Designing a nanobody against a hydrophobic helical patch

A patch of exposed leucine and valine side chains offers a binder plenty of nonpolar surface to bury, but few directional interactions to fix its orientation. Such a patch, bordered by arginine, was the site on this target, a cupin domain-containing protein from Halobacteria. All structures and outcomes described here come from computed assessments of the interface, not from binding measurements.

Target sequence: MTERMRNGSEGLTAESASSQVIENPIAGEQVTFLRRRDDTDGELVELELVAEPFAAGPPEHVHDHQEERFEILAGSVTGTLDGEPFTATAGDSLVVSAGTPHRWWNDGEEELRARVEVRPALEIAEFLETVYGLAADGKTNAKGIPNPLQMAVIADHYWETNHLVSPPAPIQKLVFSLLAPLGRLVGYRAFYPEYSSRSDRVD

Starting nanobody sequence: QVQLQESGGGLVQAGGSLRLSCAASGNISGLETYGWYRQAPGKEREFVAGIVLTITYYADSVKGRFTISRDNAKNTVYLQMNSLKPEDTAVYYCAAEDRTTQEFYWGQGTQVTVSS

Structure prediction before any mutation:
């Protein structure tokens, strides 16, 4: 009696073996990291975003030093780039240049799926892990916003990676730079190893 | 080196007041953030109050009863403790963070005992 074992899975790549999934149940979002800073020598982070129907998306923000490229795989996305509205659907690509204020949301009835590249990597993966982890742990309000001291610690640390557009940047910098030390004194952190698949990473 | 020296602890009756002081000395030019912590017997050290410039923050258990303040000319931080309760009995520690290095420095503590 002879049994043959065959499968076509020999073509799996190393990228799929390093994948990590994070979820933000408050925002209705899921991110799968395909490649991270250490995987690309700082060149980029590559991720897959899934957003539920009617997901509100992030508030308007800017990456002063990073380009974001979106490839829409399924569903549709609506948003603004430098105040100009856009809509994109499956098969479309769009690029958000460094320094461009932008916002996106899913106002459709279908799940949005997109592949996203962020160049250079900086700390965008750690930022997402912290924000998503706090939301999943019930450490945010219903809009996904942590308390003011936790917010200040995050915003101050990740400022070079991204920041909100409003209020004006000089006011934000002043406020967060004053509140972040108080937040650290209370015990808030910008990075929580328990929320990262690479728990031995410390920034 | 940075040194923090607490003073002003002691025994007081419930409902009374005490004022703690924390004098900072040594290489203190980078110290902008100060706080008070306390540790009761058998418990973990807990945050009480913090200050940076004029911005203050308090643990819920002491809001309205305790006030943190600083005198930059004397490099001293104060904790005014009013309406004291037996559960405020603890060793009180001063702490500071160097803004540039984010290193924390601790004092040796001062005992506060509130009797009923």

Residues are numbered sequentially along each chain, not by an antibody scheme, and all mutations were in the binder. In the starting model, binder T33, Y37, F47 and F104 surrounded target L185, while the CDR2 region met target L149, L178, L182 and V186. Binder Y37, E97 and R99 supplied polar contacts. Each mutant was made from the best design so far and compared with it.

Mutant 1. L53I/E97M changed binder L53, which lay against target L178, and binder E97, which formed a salt bridge with target R184. The mutant was predicted to bind far worse, and no reliable binding mode emerged. Methionine cannot form a salt bridge, which was a plausible cause, but the altered branching at position 53 could also have contributed.

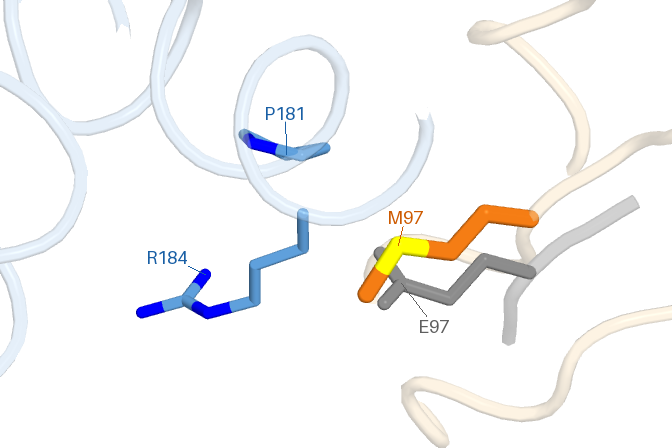
E97M near target P181 and R184, with the old side chain in gray, the new one in orange and the target residues in blue. Dashes in these pictures mark polar contacts in a single prediction; the text follows the consensus of the predictions, so the two can differ.

Mutant 2. I55L/F104Y altered two nonpolar contacts, those of binder I55 with target L178 and binder F104 with target L185. The calculation strongly disfavored the pair and could not place the nanobody with confidence. Both mutations were chemically modest, a shifted branch and an added hydroxyl, and this mutant alone could not separate their effects.

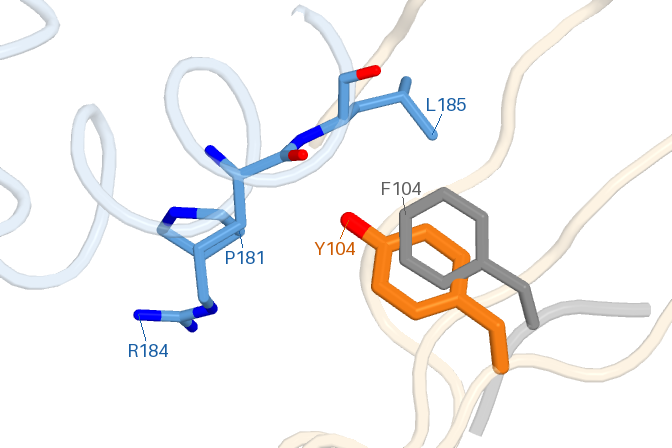
F104Y beside target P181, R184 and L185.

Mutant 3. G35K/R99I replaced binder G35, which only grazed target L185, and binder R99, which donated a hydrogen bond to the backbone of target S177. Predicted binding was much weaker, and the arrangement of the complex became uncertain. A long, charged lysine may have fitted poorly beside the target leucine, or the lost hydrogen bond may have mattered.

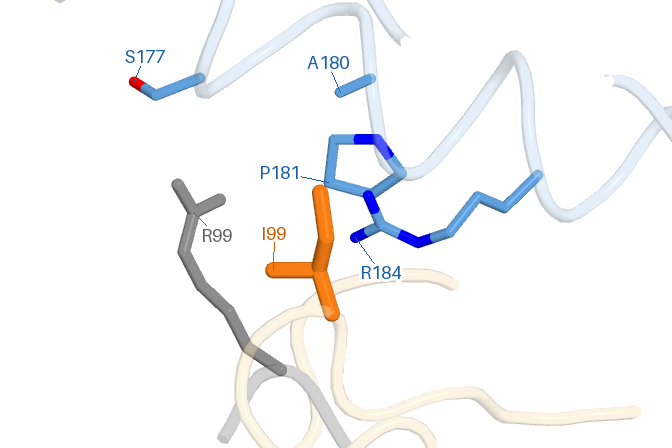
R99I, laid onto the earlier design's pose, with target S177, A180, P181 and R184.

Mutant 4. E97K reversed the charge of the binder glutamate that paired with target R184. This was predicted to be severely damaging, and it left no dependable model of the complex. The likely reason was that an attraction had become a repulsion between two positive side chains.

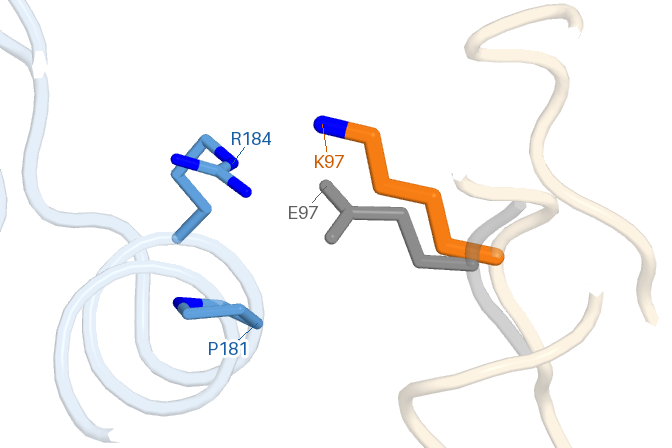
E97K, superimposed on the earlier design's pose, with target P181 and R184.

Mutant 5. G50D added a carboxylate at a binder glycine that lightly touched target L182 and L185. The mutant was strongly disfavored by the calculation, which found no convincing orientation for it. An aspartate among these leucines would probably have had to shed water without gaining a polar partner, and it may also have crowded them.

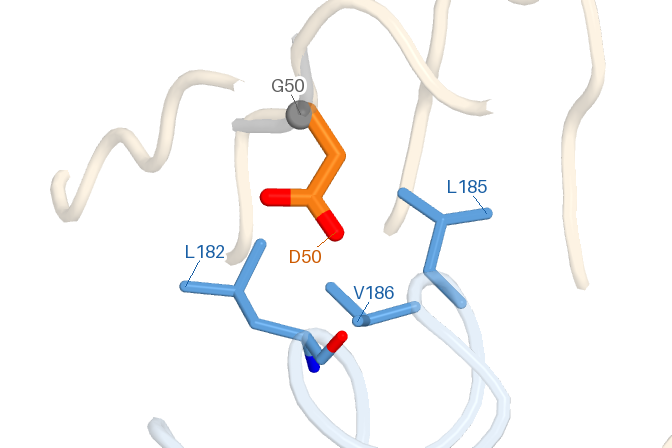
G50D, laid onto the earlier design's pose, with target L182, L185 and V186.

Mutant 6. Q102D put an acidic residue in place of the binder glutamine that rested against target R184. Predicted binding fell sharply, and the new contacts could not be assigned. Offering the arginine another negative charge was evidently not enough. The shorter aspartate may have lost the glutamine's packing or been repelled by binder E97.

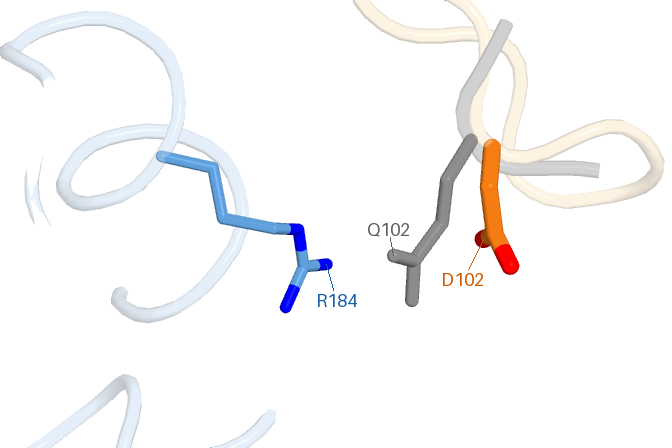
Q102D next to target R184.

Mutant 7. Y57V exchanged the binder tyrosine that touched target L149 and V186 for a small, branched residue. The mutation was predicted to be tolerated, with no clear gain, and was not carried forward. Valine kept target V186 and traded target L149 for L182, while binder I55 gained a contact with target L179. The new packing apparently offset the loss of the ring.

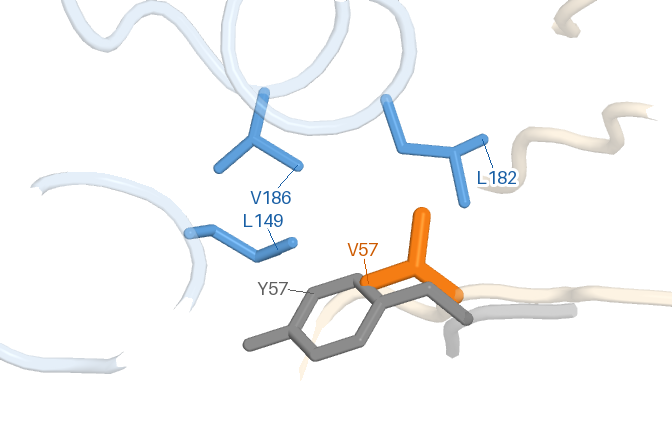
Y57V with target L149, L182 and V186.

Mutant 8. Y57F removed only the hydroxyl from the same binder tyrosine, the neighbor of target L149 and V186. The mutant was predicted to bind much worse and had no well-defined position on the target. The contacts did not explain this, since valine also lacked the hydroxyl and had been tolerated.

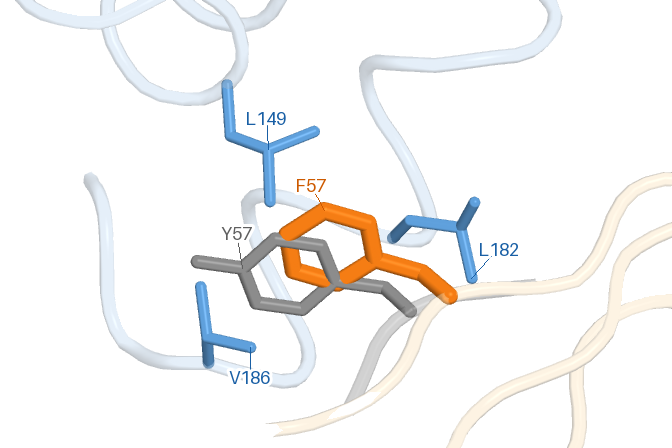
Y57F with target L149, L182 and V186.

Mutant 9. Y57I/F104L made two aromatic binder residues aliphatic: Y57, which contacted target L149 and V186, and F104, which contacted target L185. The calculation favored this mutant, and it became the best design so far. Binder I57 settled against target L182, whereas binder L104 only brushed target L185. Isoleucine may have fitted the helix surface better, but neither mutation was tested alone, so the gain belonged to the pair.

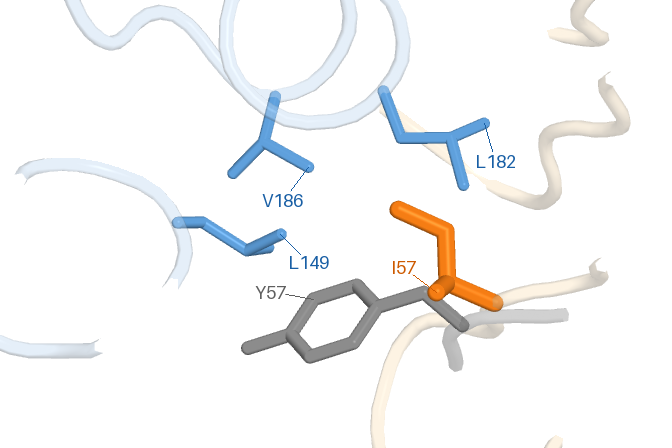
Y57I with target L149, L182 and V186.

Mutant 10. Y34L, made in the Y57I/F104L background, replaced a binder tyrosine that had only marginal contact with target L185. It was predicted to be highly damaging, and no trustworthy complex resulted. So slight a contact could hardly account for the loss. The tyrosine may instead have supported the conformation of CDR1.

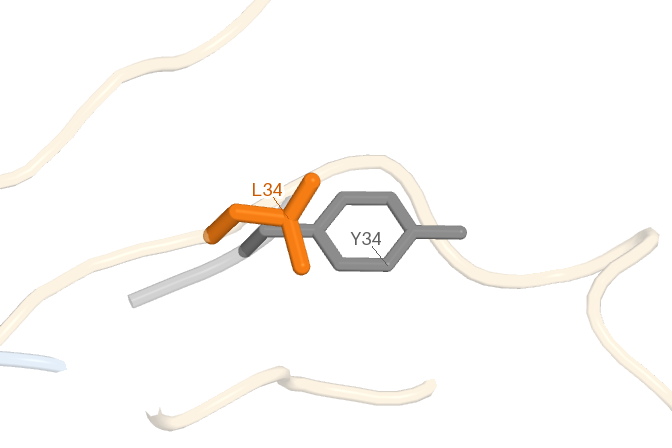
Y34L, with no target residue close enough to be drawn.

Mutant 11. E97Y introduced an aromatic ring where binder E97 both lay along target R184 and formed a salt bridge with it. Predicted binding was far weaker, with the binding mode unresolved. Tyrosine can stack against arginine, but that possibility seemed unable to replace the charge pair here.

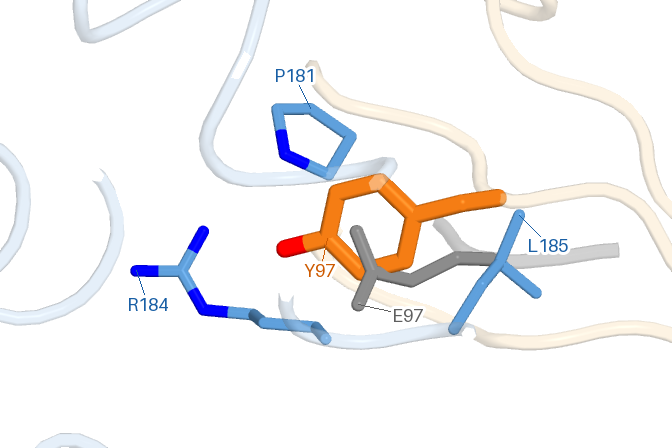
E97Y near target P181, R184 and L185.

Mutant 12. I55M/E97D changed binder I55, which by now touched target L178 and L182, and shortened binder E97, the partner of target R184. The pair was heavily disfavored by the calculation and gave no reliable contacts. Aspartate kept the charge but may have lacked the reach of glutamate. The flexible methionine could equally have loosened the packing against the leucines.

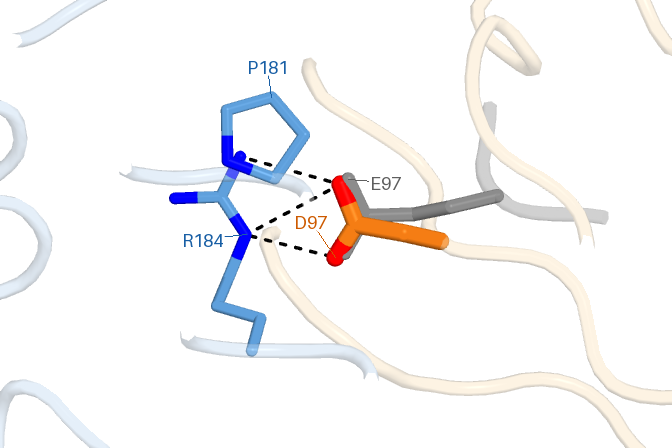
E97D near target P181 and R184.

Mutant 13. I28T placed a smaller, polar side chain at a binder CDR1 position that had no persistent contact with the target. Predicted binding was essentially unchanged, and the mutation was not kept. Threonine likewise made no lasting contact, which probably explained the indifference.

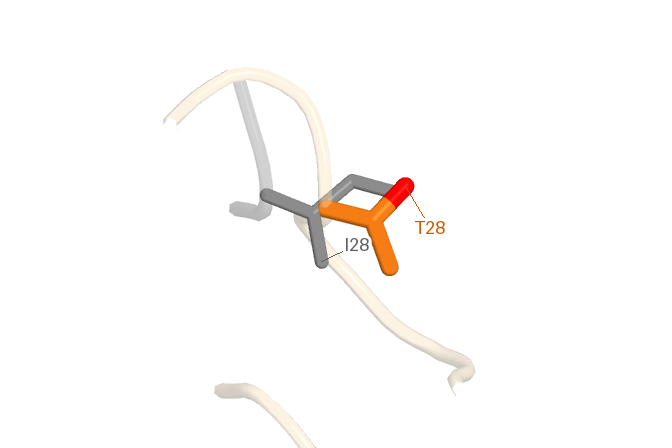
I28T, with no target residue near enough to be shown.

Mutant 14. V52F enlarged a binder residue that sat against target L182. The mutant was predicted to bind better and became the best design so far, adding V52F to Y57I/F104L. The phenylalanine spanned target L178, P181 and L182, and binder Y37 gained a hydrogen bond to the backbone of target V186. Residues three or four apart share a face of a helix, so the ring probably helped by covering nonpolar surface on adjacent turns.

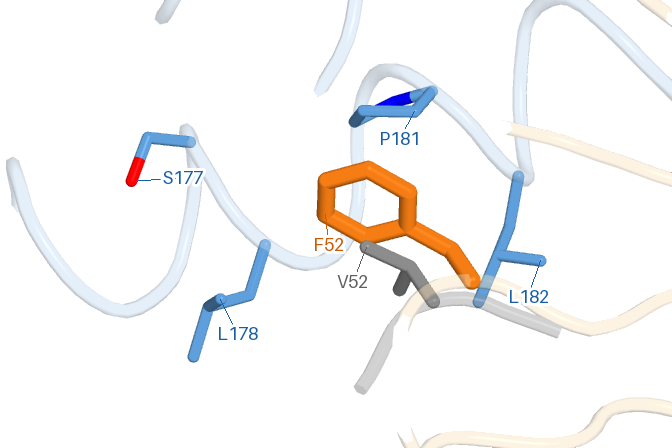
V52F with target S177, L178, P181 and L182.

Mutant 15. I55L moved the branch point of the binder side chain that contacted target L178 and L182. It was predicted to be tolerated but brought no advantage, so isoleucine stayed. Leucine retained only the contact with target L178, which apparently sufficed. This cast suspicion on F104Y in mutant 2, although the different backgrounds prevented a firm conclusion.

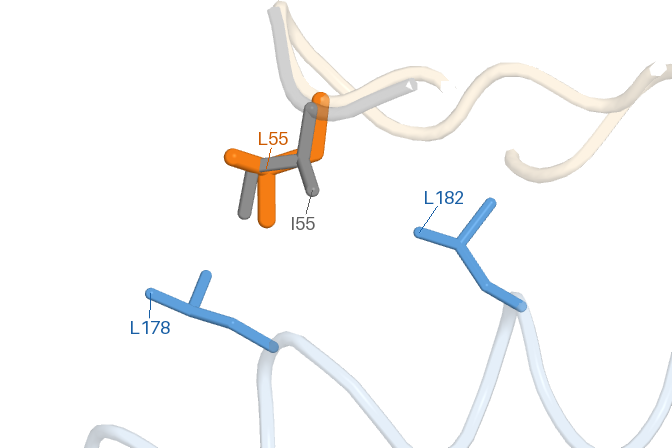
I55L beside target L178 and L182.

Mutant 16. I57M substituted a longer, unbranched chain for the binder isoleucine resting on target L182. The calculation strongly disfavored it. Methionine still touched target L182 and also reached target L149, so lost contacts were not the explanation. Ordering its flexible chain may have cost more than ordering the stiffer isoleucine or valine, though flexibility could not explain the earlier result with phenylalanine.

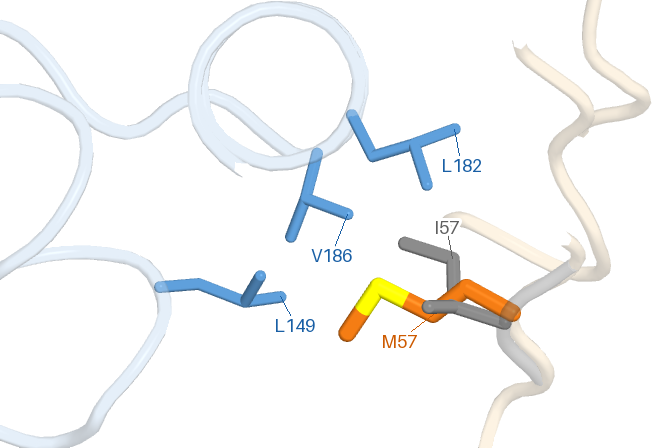
I57M with target L149, L182 and V186.

Mutant 17. A95V added two methyl groups to a binder alanine that scarcely reached target L185. The mutation was predicted to be advantageous and was kept. Valine made a full packing contact with that leucine, probably filling space that alanine had left open.

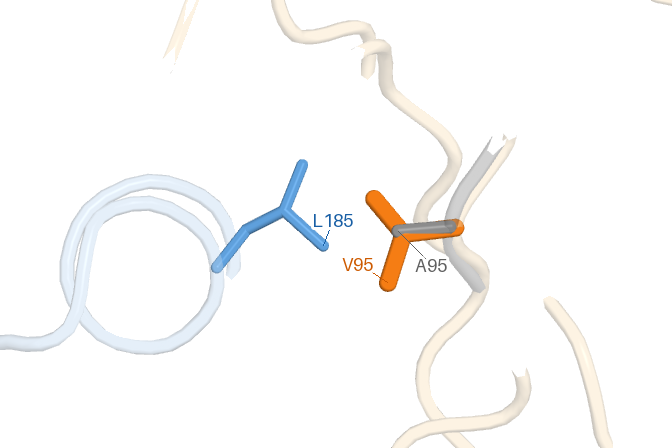
A95V next to target L185.

The best design overall was mutant 17, which carried V52F/Y57I/A95V/F104L. It was predicted to bind far better than the starting nanobody, and its interface was modelled with confidence.

Final nanobody sequence: QVQLQESGGGLVQAGGSLRLSCAASGNISGLETYGWYRQAPGKEREFVAGIFLTITIYADSVKGRFTISRDNAKNTVYLQMNSLKPEDTAVYYCVAEDRTTQELYWGQGTQVTVSS

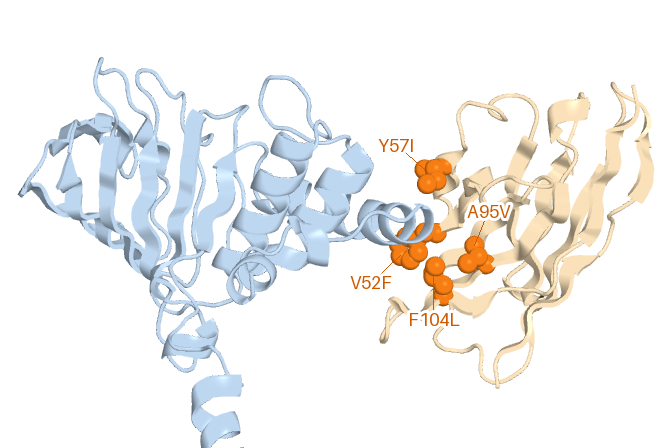
The whole final complex, with the target in pale blue, the binder in pale orange and the side chains that differ from the start as orange spheres.

For this target, the predictions favored close nonpolar coverage of the helix. In CDR2, that meant an aromatic ring at binder position 52 across target L178, P181 and L182, isoleucine or leucine at binder position 55, and a β-branched residue such as isoleucine at binder position 57. Binder T33 lay against target P181 and L185, binder F47 covered target V186, and valine at binder position 95 fitted target L185 better than alanine did. Leucine at binder position 104 was favored only as part of a pair.

The favored polar contacts were hydrogen bonds from binder Y37 to the backbone of target L185 and V186, and a salt bridge from binder E97 to target R184, with binder Q102 packed against the same arginine. Every mutant that replaced E97 was predicted to bind far worse. The calculations also argued against aspartate at binder positions 50 and 102, phenylalanine or methionine at 57, and leucine at 34. On the whole, they favored keeping the polar contacts intact while enlarging small nonpolar side chains that faced the target's leucines.